# Fitting an antibody to a bacterial DUF1330 protein

The target is a bacterial protein containing a DUF1330 domain. The site of interest spans a helical stretch, neighbouring strands and their connecting loops, mixing hydrophobic and charged side chains.

Target sequence: MSVYCIGRLTIRDPSWLEEYGPPTQDLVEKHGGRYLVRGGAMEQREGEGPLPDSMVMLEFPTKEQAIAWHEDPDYAPLRALRDSGSSLDFVLVEGTD

Starting antibody Fv: VH: QVQLVQSGAEVKKPGSSVKVSCKASGGGALDLFTSWVRQAPGQGLEWMGWIARFFGFTNYAQKFQGRVIITADESSNTAYMELNSLKSEDTAVYYCAKPNEKESKRKNEPLKPDSEIWGQGTMVTVSS VL: DIVLTQTPLSLPVSLGDQASISCRSSQSLDDDEGLNNLHWYLQKPGQSPKLLIYKVSKRASGVPDRFSGSGSGTDFTLKISRVEAEDLGVYFCSQDAKLFSITFGAGTKLELK

All structures and binding outcomes here come from computation, and none has been measured. Heavy- and light-chain residues carry the prefixes H: and L: and are numbered sequentially along each chain; unprefixed residues belong to the target. Each variant is built on and compared with the baseline, the best design so far.

## Variant 1

Q: H:Phe55 rests against Trp16, Leu17, Tyr20 and Val56, H:Phe57 meets Ile11, Pro14 and Asp53, and H:Glu101 lies near like-charged Glu18. Would H:p.Phe55Arg, H:p.Phe57Leu and H:p.Glu101Thr tighten or loosen the grip?

A: Loosen it greatly, the prediction says. No reliable pose emerges. Putting arginine among hydrophobic residues probably outweighs any relief from charge repulsion.

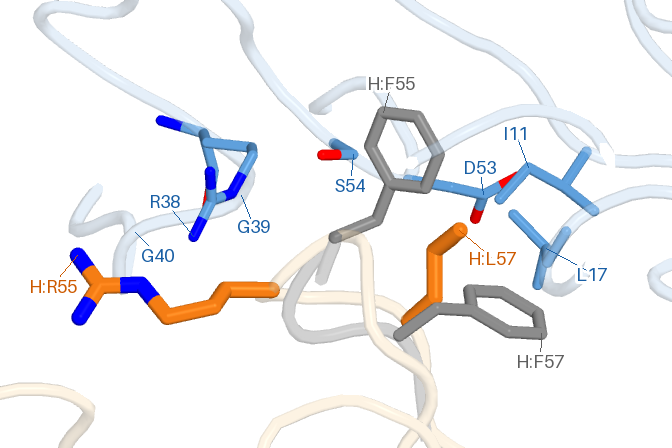
H:p.Phe55Arg and H:p.Phe57Leu overlaid on the baseline pose, with old side chains gray, new ones orange, and target residues including Ile11, Leu17 and Asp53 blue. Each close-up shows one of several predicted models, with close polar atoms joined by dashes; the description keeps to bonds found in a majority of the models.

## Variant 2

Q: H:Phe33 touches Glu18, H:Phe54 lies against Gly21, Gln25, Tyr35 and Arg38, and H:Phe55 covers the hydrophobic patch around Leu17. Are H:p.Phe33Val, H:p.Phe54Glu and H:p.Phe55Gln together neutral for binding?

A: No, they are predicted to be very detrimental. The antibody's placement becomes uncertain, plausibly because polar groups replace rings suited to burial.

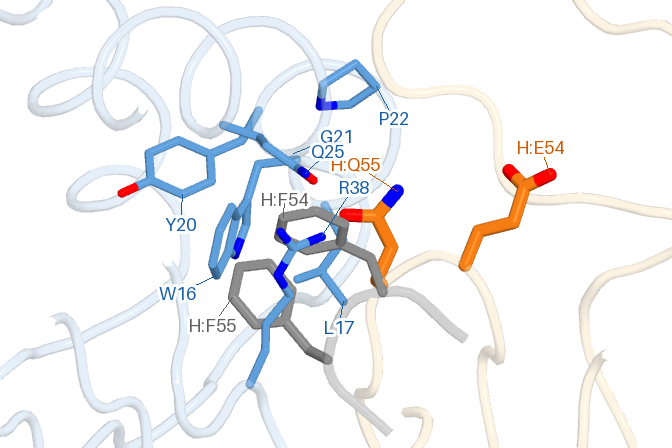
H:p.Phe55Gln and H:p.Phe54Glu with Trp16, Leu17, Tyr20 and Arg38.

## Variant 3

Q: In CDR-H2, H:Trp50 meets Pro14, H:Phe54 meets Tyr35 and H:Phe55 meets Leu17. True or false: H:p.Trp50Val, H:p.Phe54Leu and H:p.Phe55Glu would boost affinity.

A: False; predicted affinity falls steeply, leaving no dependable pose. Smaller side chains likely leave gaps, and burying glutamate means stripping water from its charge.

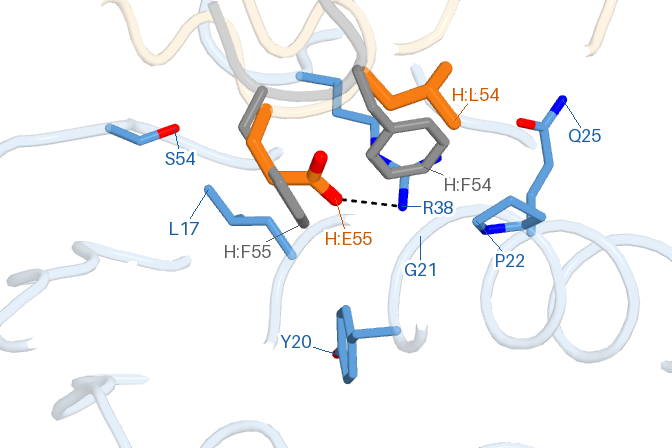
H:p.Phe55Glu and H:p.Phe54Leu with Leu17, Tyr20 and Arg38.

## Variant 4

Q: H:Phe33 contacts Glu18, H:Ala52 grazes Leu17, and H:Phe54 leans on Gly21 and Tyr35. Is a variant with H:p.Phe33Tyr, H:p.Ala52Val and H:p.Phe54Tyr likely to gain or lose affinity?

A: It is expected to lose affinity, and its contacts are unresolved. The rings survive, so the added hydroxyls or bulkier valine may fit poorly.

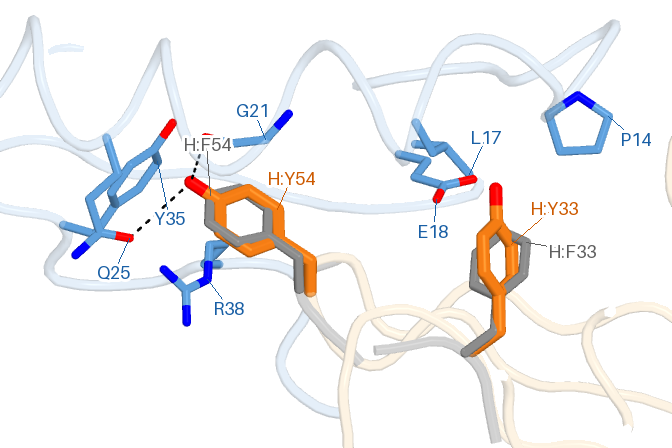
H:p.Phe54Tyr and H:p.Phe33Tyr with Glu18, Gly21 and Tyr35.

## Variant 5

Q: H:Phe54 sits against Tyr35 and Arg38, and H:Phe55 against Trp16 and Tyr20. Do H:p.Phe54Met and H:p.Phe55Val strengthen binding?

A: No, modelled binding gets weaker, without a trustworthy pose. Both replacements are hydrophobic, suggesting that ring size and shape matter too.

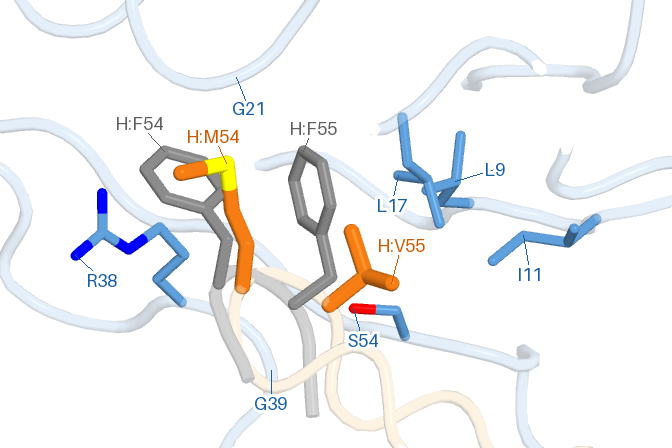
H:p.Phe55Val and H:p.Phe54Met with Leu9, Leu17 and Arg38.

## Variant 6

Q: H:Phe54 touches Gly21 and Tyr35, while H:Phe57 touches Ile11, Pro14 and Asp53. Would H:p.Phe54Leu and H:p.Phe57Arg tighten or loosen the grip?

A: Loosen it sharply, by prediction. No clear binding arrangement appears. Arginine could in principle pair with Asp53, but lost aromatic packing probably dominates.

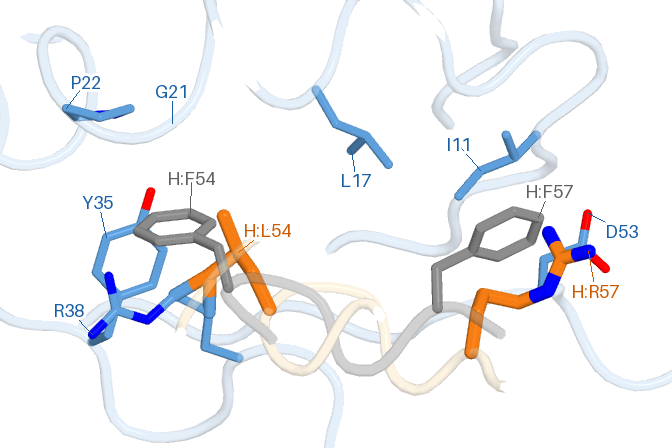
H:p.Phe54Leu and H:p.Phe57Arg with Ile11, Tyr35 and Asp53.

## Variant 7

Q: H:Phe33 meets Glu18, H:Phe55 covers the Leu17 patch, and L:Phe100 rests on Pro14. Is combining H:p.Phe33Thr, H:p.Phe55Ser and L:p.Phe100Ala neutral for binding?

A: No, the computed effect is strongly detrimental. The complex cannot be placed reliably, presumably because these small side chains offer too little nonpolar surface.

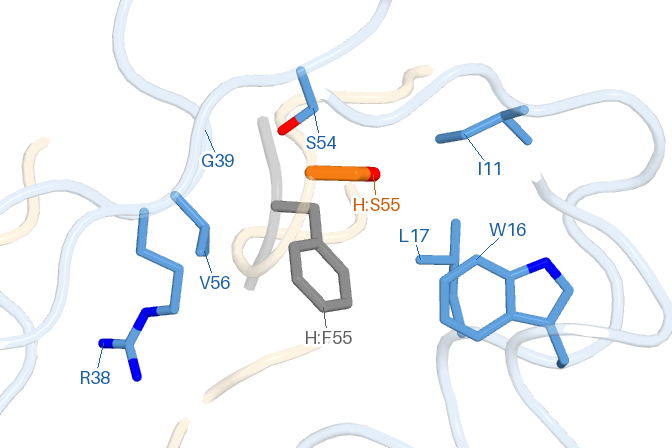
H:p.Phe55Ser with Trp16, Leu17 and Val56.

## Variant 8

Q: H:Phe33 contacts Glu18, which H:Pro99 only brushes, and H:Phe57 covers Ile11 and Pro14. True or false: H:p.Phe33Tyr, H:p.Phe57Arg and H:p.Pro99Asn would boost affinity.

A: False; predicted affinity goes down and the pose is uncertain. Arginine may suit Ile11 poorly, and removing proline may loosen CDR-H3. The starting design remains the baseline.

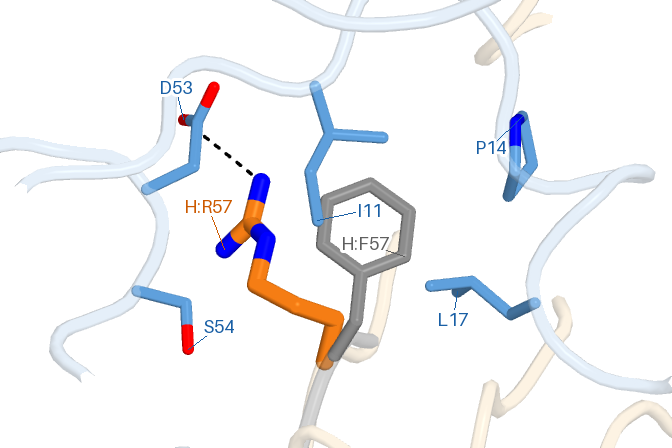
H:p.Phe57Arg with Ile11, Pro14 and Asp53.

## Variant 9

Q: H:Ala29 and H:Asp31 make no consistent target contact, and H:Gly56 skims Arg38 and Gly39. Are H:p.Ala29Tyr, H:p.Asp31Ser and H:p.Gly56Asn likely to bring a gain or loss of affinity?

A: A gain is predicted, and all three mutations enter the baseline. H:Ser31 hydrogen-bonds to Glu18 and H:Asn56 to the backbone of Gly39, while H:Tyr29 finds no steady partner. Adding polar bonds around intact aromatic packing may explain the gain, as may removing a negative charge near Glu18. No mutation can take sole credit.

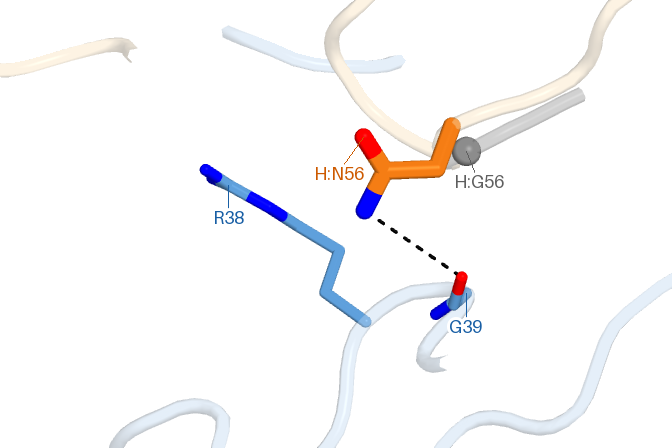
H:p.Gly56Asn with Arg38 and Gly39.

## Variant 10

Q: H:Phe54 now contacts Gly21, Pro22, Gln25, Tyr35 and Arg38, whereas L:Lys98 has no regular target partner. Do H:p.Phe54Val and L:p.Lys98Asp strengthen binding?

A: No, modelled binding gets much weaker. H:Val54 reaches only Leu17 and Gly21, and L:Asp98 remains unengaged. Arg38 loses its hydrogen bond with the H:54 backbone and its salt bridge with H:Glu74, and the H:Ser31 bond also goes. Valine seems too short to replace the ring, although the light-chain charge reversal could contribute.

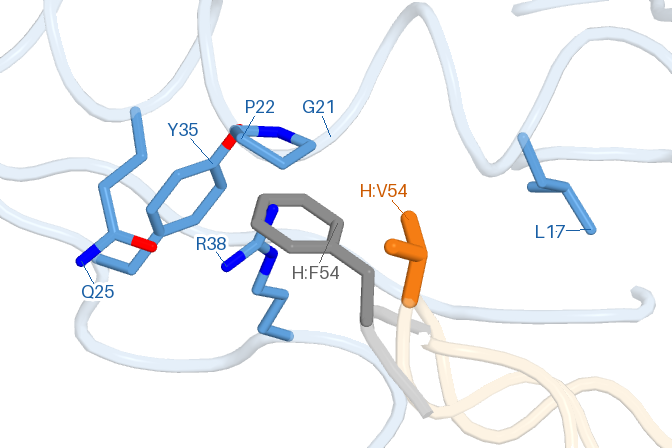
H:p.Phe54Val with Leu17, Gly21, Tyr35 and Arg38.

## Variant 11

Q: H:Leu32 touches Glu18 and Pro22, H:Asn56 bonds to Gly39, and L:Leu99 lacks a stable contact. Would H:p.Leu32Val, H:p.Asn56Thr and L:p.Leu99Phe tighten or loosen the grip?

A: Loosen it, according to the prediction. H:Val32 meets Leu17 and Glu18, H:Thr56 touches Gly39 without the hydrogen bond, and L:Phe99 gains Asp13, Pro14 and Ser15. The new packing apparently fails to repay the losses at Gly39 and Pro22.

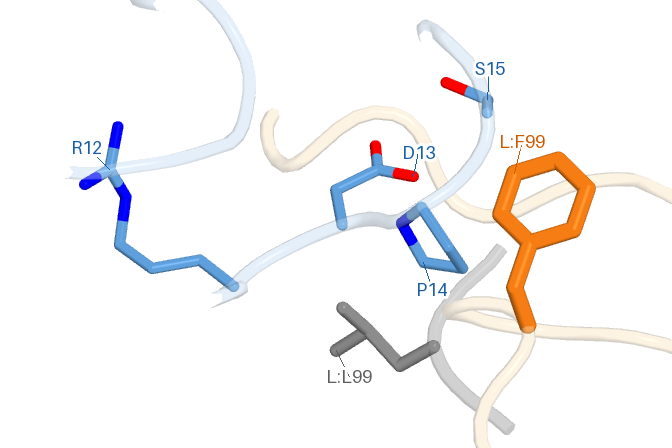
L:p.Leu99Phe with Asp13, Pro14 and Ser15.

## Variant 12

Q: H:Phe33 adjoins Glu18, H:Phe54 adjoins Tyr35, and H:Phe55 lies against Trp16, Leu17 and Tyr20. Are H:p.Phe33Ser, H:p.Phe54Tyr and H:p.Phe55His neutral for binding?

A: No, they are predicted to be highly detrimental, with no convincing pose. More polar rings may be poor substitutes here, though losing the H:33 ring confounds that reading.

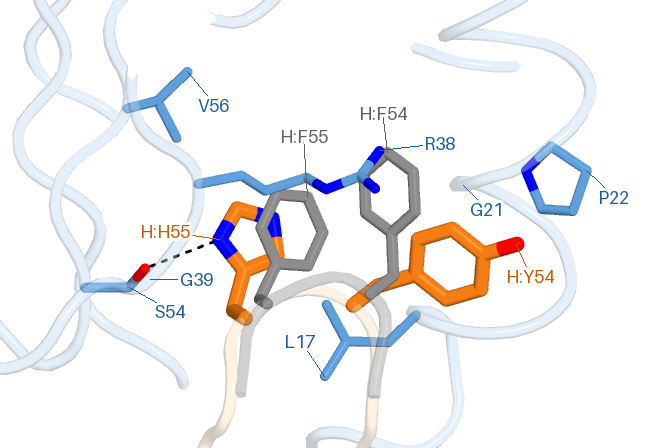
H:p.Phe55His and H:p.Phe54Tyr with Leu17, Arg38 and Val56.

## Variant 13

Q: H:Leu32 meets Glu18 and Pro22; H:Phe57 meets Ile11, Pro14, Leu17 and Asp53; L:Phe100 meets Arg12 and Pro14. True or false: H:p.Leu32Pro, H:p.Phe57Val and L:p.Phe100Leu would boost affinity.

A: False; computed affinity drops. H:Pro32 merely grazes Glu18, H:Val57 keeps Ile11 and Leu17, and L:Leu100 keeps Pro14. Thinner packing is the likely cause, perhaps compounded by H:Arg53 approaching like-charged Arg38.

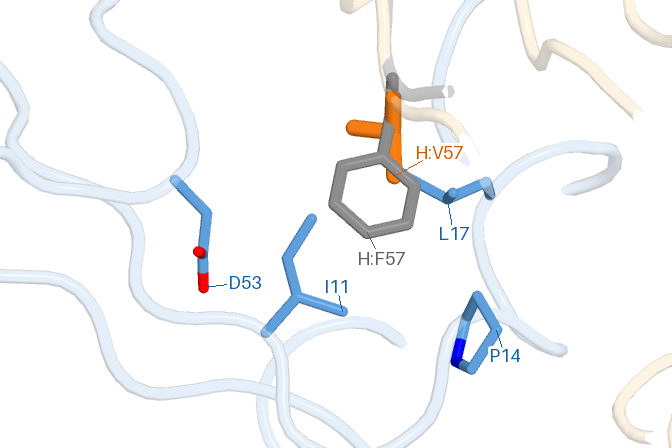
H:p.Phe57Val with Ile11, Pro14, Leu17 and Asp53.

## Variant 14

Q: H:Leu32 rests on Glu18 and Pro22, and H:Phe57 covers the surface around Ile11. Is a variant with H:p.Leu32Ile and H:p.Phe57Gly likely to gain or lose affinity?

A: It is expected to lose a great deal, and no settled pose is found. Glycine removes the side chain and adds flexibility, making it a likelier culprit than isoleucine.

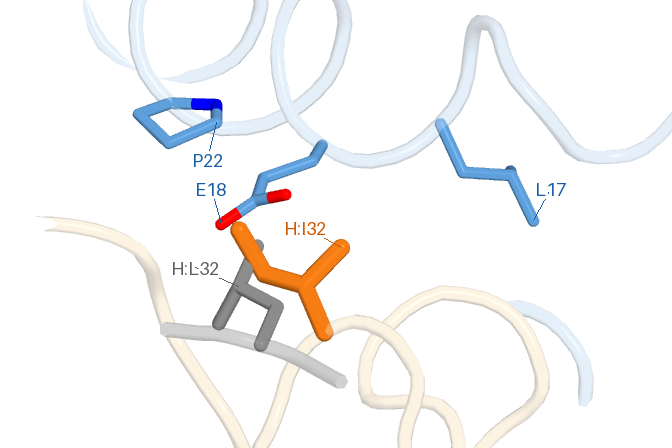
H:p.Leu32Ile with Leu17, Glu18 and Pro22.

## Variant 15

Q: H:Ala52 sits against Leu17, and H:Asn108 in CDR-H3 has no lasting target contact. Do H:p.Ala52Asp and H:p.Asn108Gly strengthen binding?

A: Yes, predicted binding strengthens greatly, and both mutations join the baseline. The pose shifts: H:Asp52 still meets Leu17, while H:Gly108 lightly brushes Pro23, Asp26, Leu27, Asp74 and Leu78. H:Trp50 gains Leu17, H:Phe55 gains Leu9 and H:Pro99 gains Glu18. Meanwhile the H:Ser31 bond disappears, and H:Phe54 leaves Pro22 and Gln25.

Glycine may let CDR-H3 settle closer to the helices. The contacts offer no clear reason for aspartate to help, and neither mutation is tested alone.

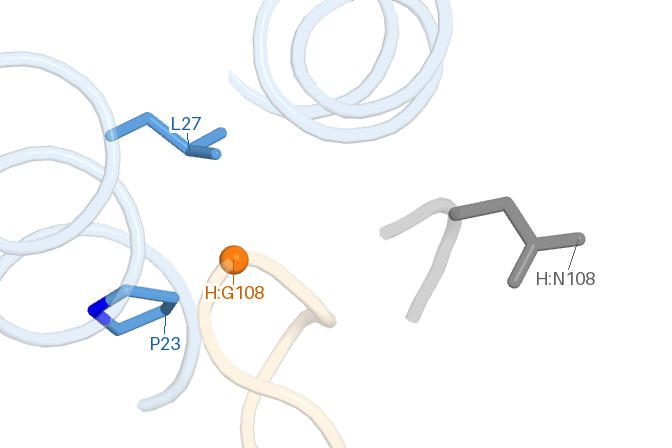
H:p.Asn108Gly with Pro23 and Leu27, the previous binder overlaid on the new pose.

## Variant 16

Q: H:Phe33 touches Glu18; H:Phe54 touches Tyr20, Gly21, Tyr35 and Arg38; H:Gly108 skims the helices around Pro23. Would H:p.Phe33Arg, H:p.Phe54Thr and H:p.Gly108Asn tighten or loosen the grip?

A: Loosen it severely, as modelled. In a shifted pose, H:Arg33 hardly reaches Glu18 and H:Asn108 disengages. H:Thr54 hydrogen-bonds to the Leu17 backbone and keeps the backbone bond to Arg38, but the ring's packing is gone. New bonds from H:Tyr29 and H:Ser31 to Glu18 apparently cannot compensate.

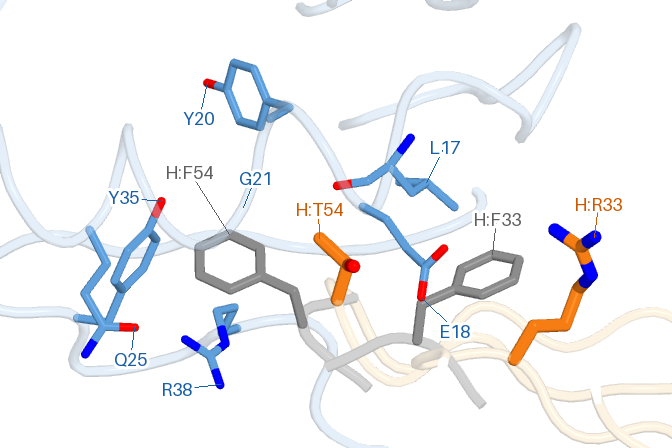
H:p.Phe54Thr and H:p.Phe33Arg with Leu17, Glu18, Tyr35 and Arg38.

## Variant 17

Q: H:Trp50 covers Pro14 and Leu17, H:Asn56 bonds to Gly39, and H:Pro110 rests on Leu78. Are H:p.Trp50Val, H:p.Asn56Ser and H:p.Pro110Asp neutral for binding?

A: No, they are predicted to be detrimental. The pose moves, H:Val50 and H:Asp110 lose steady contact, and H:Ser56 touches Gly39 without bonding. Any of these losses could contribute, and the H:Ser31 bond returns without rescuing the variant.

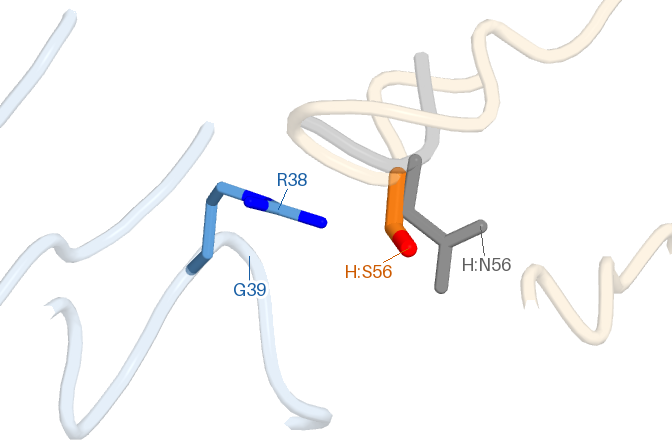
H:p.Asn56Ser with Arg38 and Gly39.

## The resulting design

Variant 15 is the best overall, with a confidently modelled interface and much better predicted binding than the start. It carries H:p.Ala29Tyr, H:p.Asp31Ser, H:p.Ala52Asp, H:p.Gly56Asn and H:p.Asn108Gly.

Final sequence: VH: QVQLVQSGAEVKKPGSSVKVSCKASGGGYLSLFTSWVRQAPGQGLEWMGWIDRFFNFTNYAQKFQGRVIITADESSNTAYMELNSLKSEDTAVYYCAKPNEKESKRKGEPLKPDSEIWGQGTMVTVSS VL: DIVLTQTPLSLPVSLGDQASISCRSSQSLDDDEGLNNLHWYLQKPGQSPKLLIYKVSKRASGVPDRFSGSGSGTDFTLKISRVEAEDLGVYFCSQDAKLFSITFGAGTKLELK

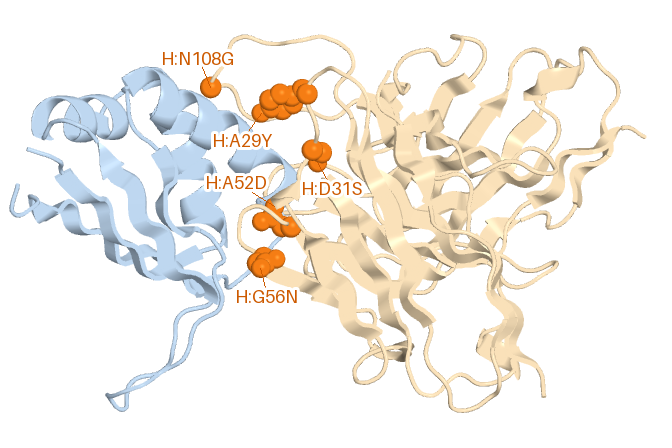
The final complex, with the target pale blue, the binder pale orange and side chains that differ from the start as orange spheres.

## What this target wants

The predictions favor an aromatic CDR-H2 core: H:Phe54 against Gly21, Tyr35 and Arg38; H:Phe55 among Leu9, Trp16, Leu17, Tyr20 and Val56; and H:Phe57 over Ile11 and Leu17. Every variant replacing one of these rings fares worse, although each carries other mutations too.

Around that core, the favored design has H:Trp50 on Pro14 and Leu17, H:Phe33 on Glu18, the H:Asn56 amide bonded to the Gly39 backbone, and acidic H:Glu74 paired with Arg38. Glycine at H:108 accompanies a close-fitting CDR-H3, with H:Pro110 on Leu78 and H:Leu111 against Glu19, Pro22 and Pro23.

The predictions argue against shrinking the core rings, making them polar or charged, or trading packing for hydrogen bonds to Glu18. They favor keeping the rings and adjusting the loop residues around them.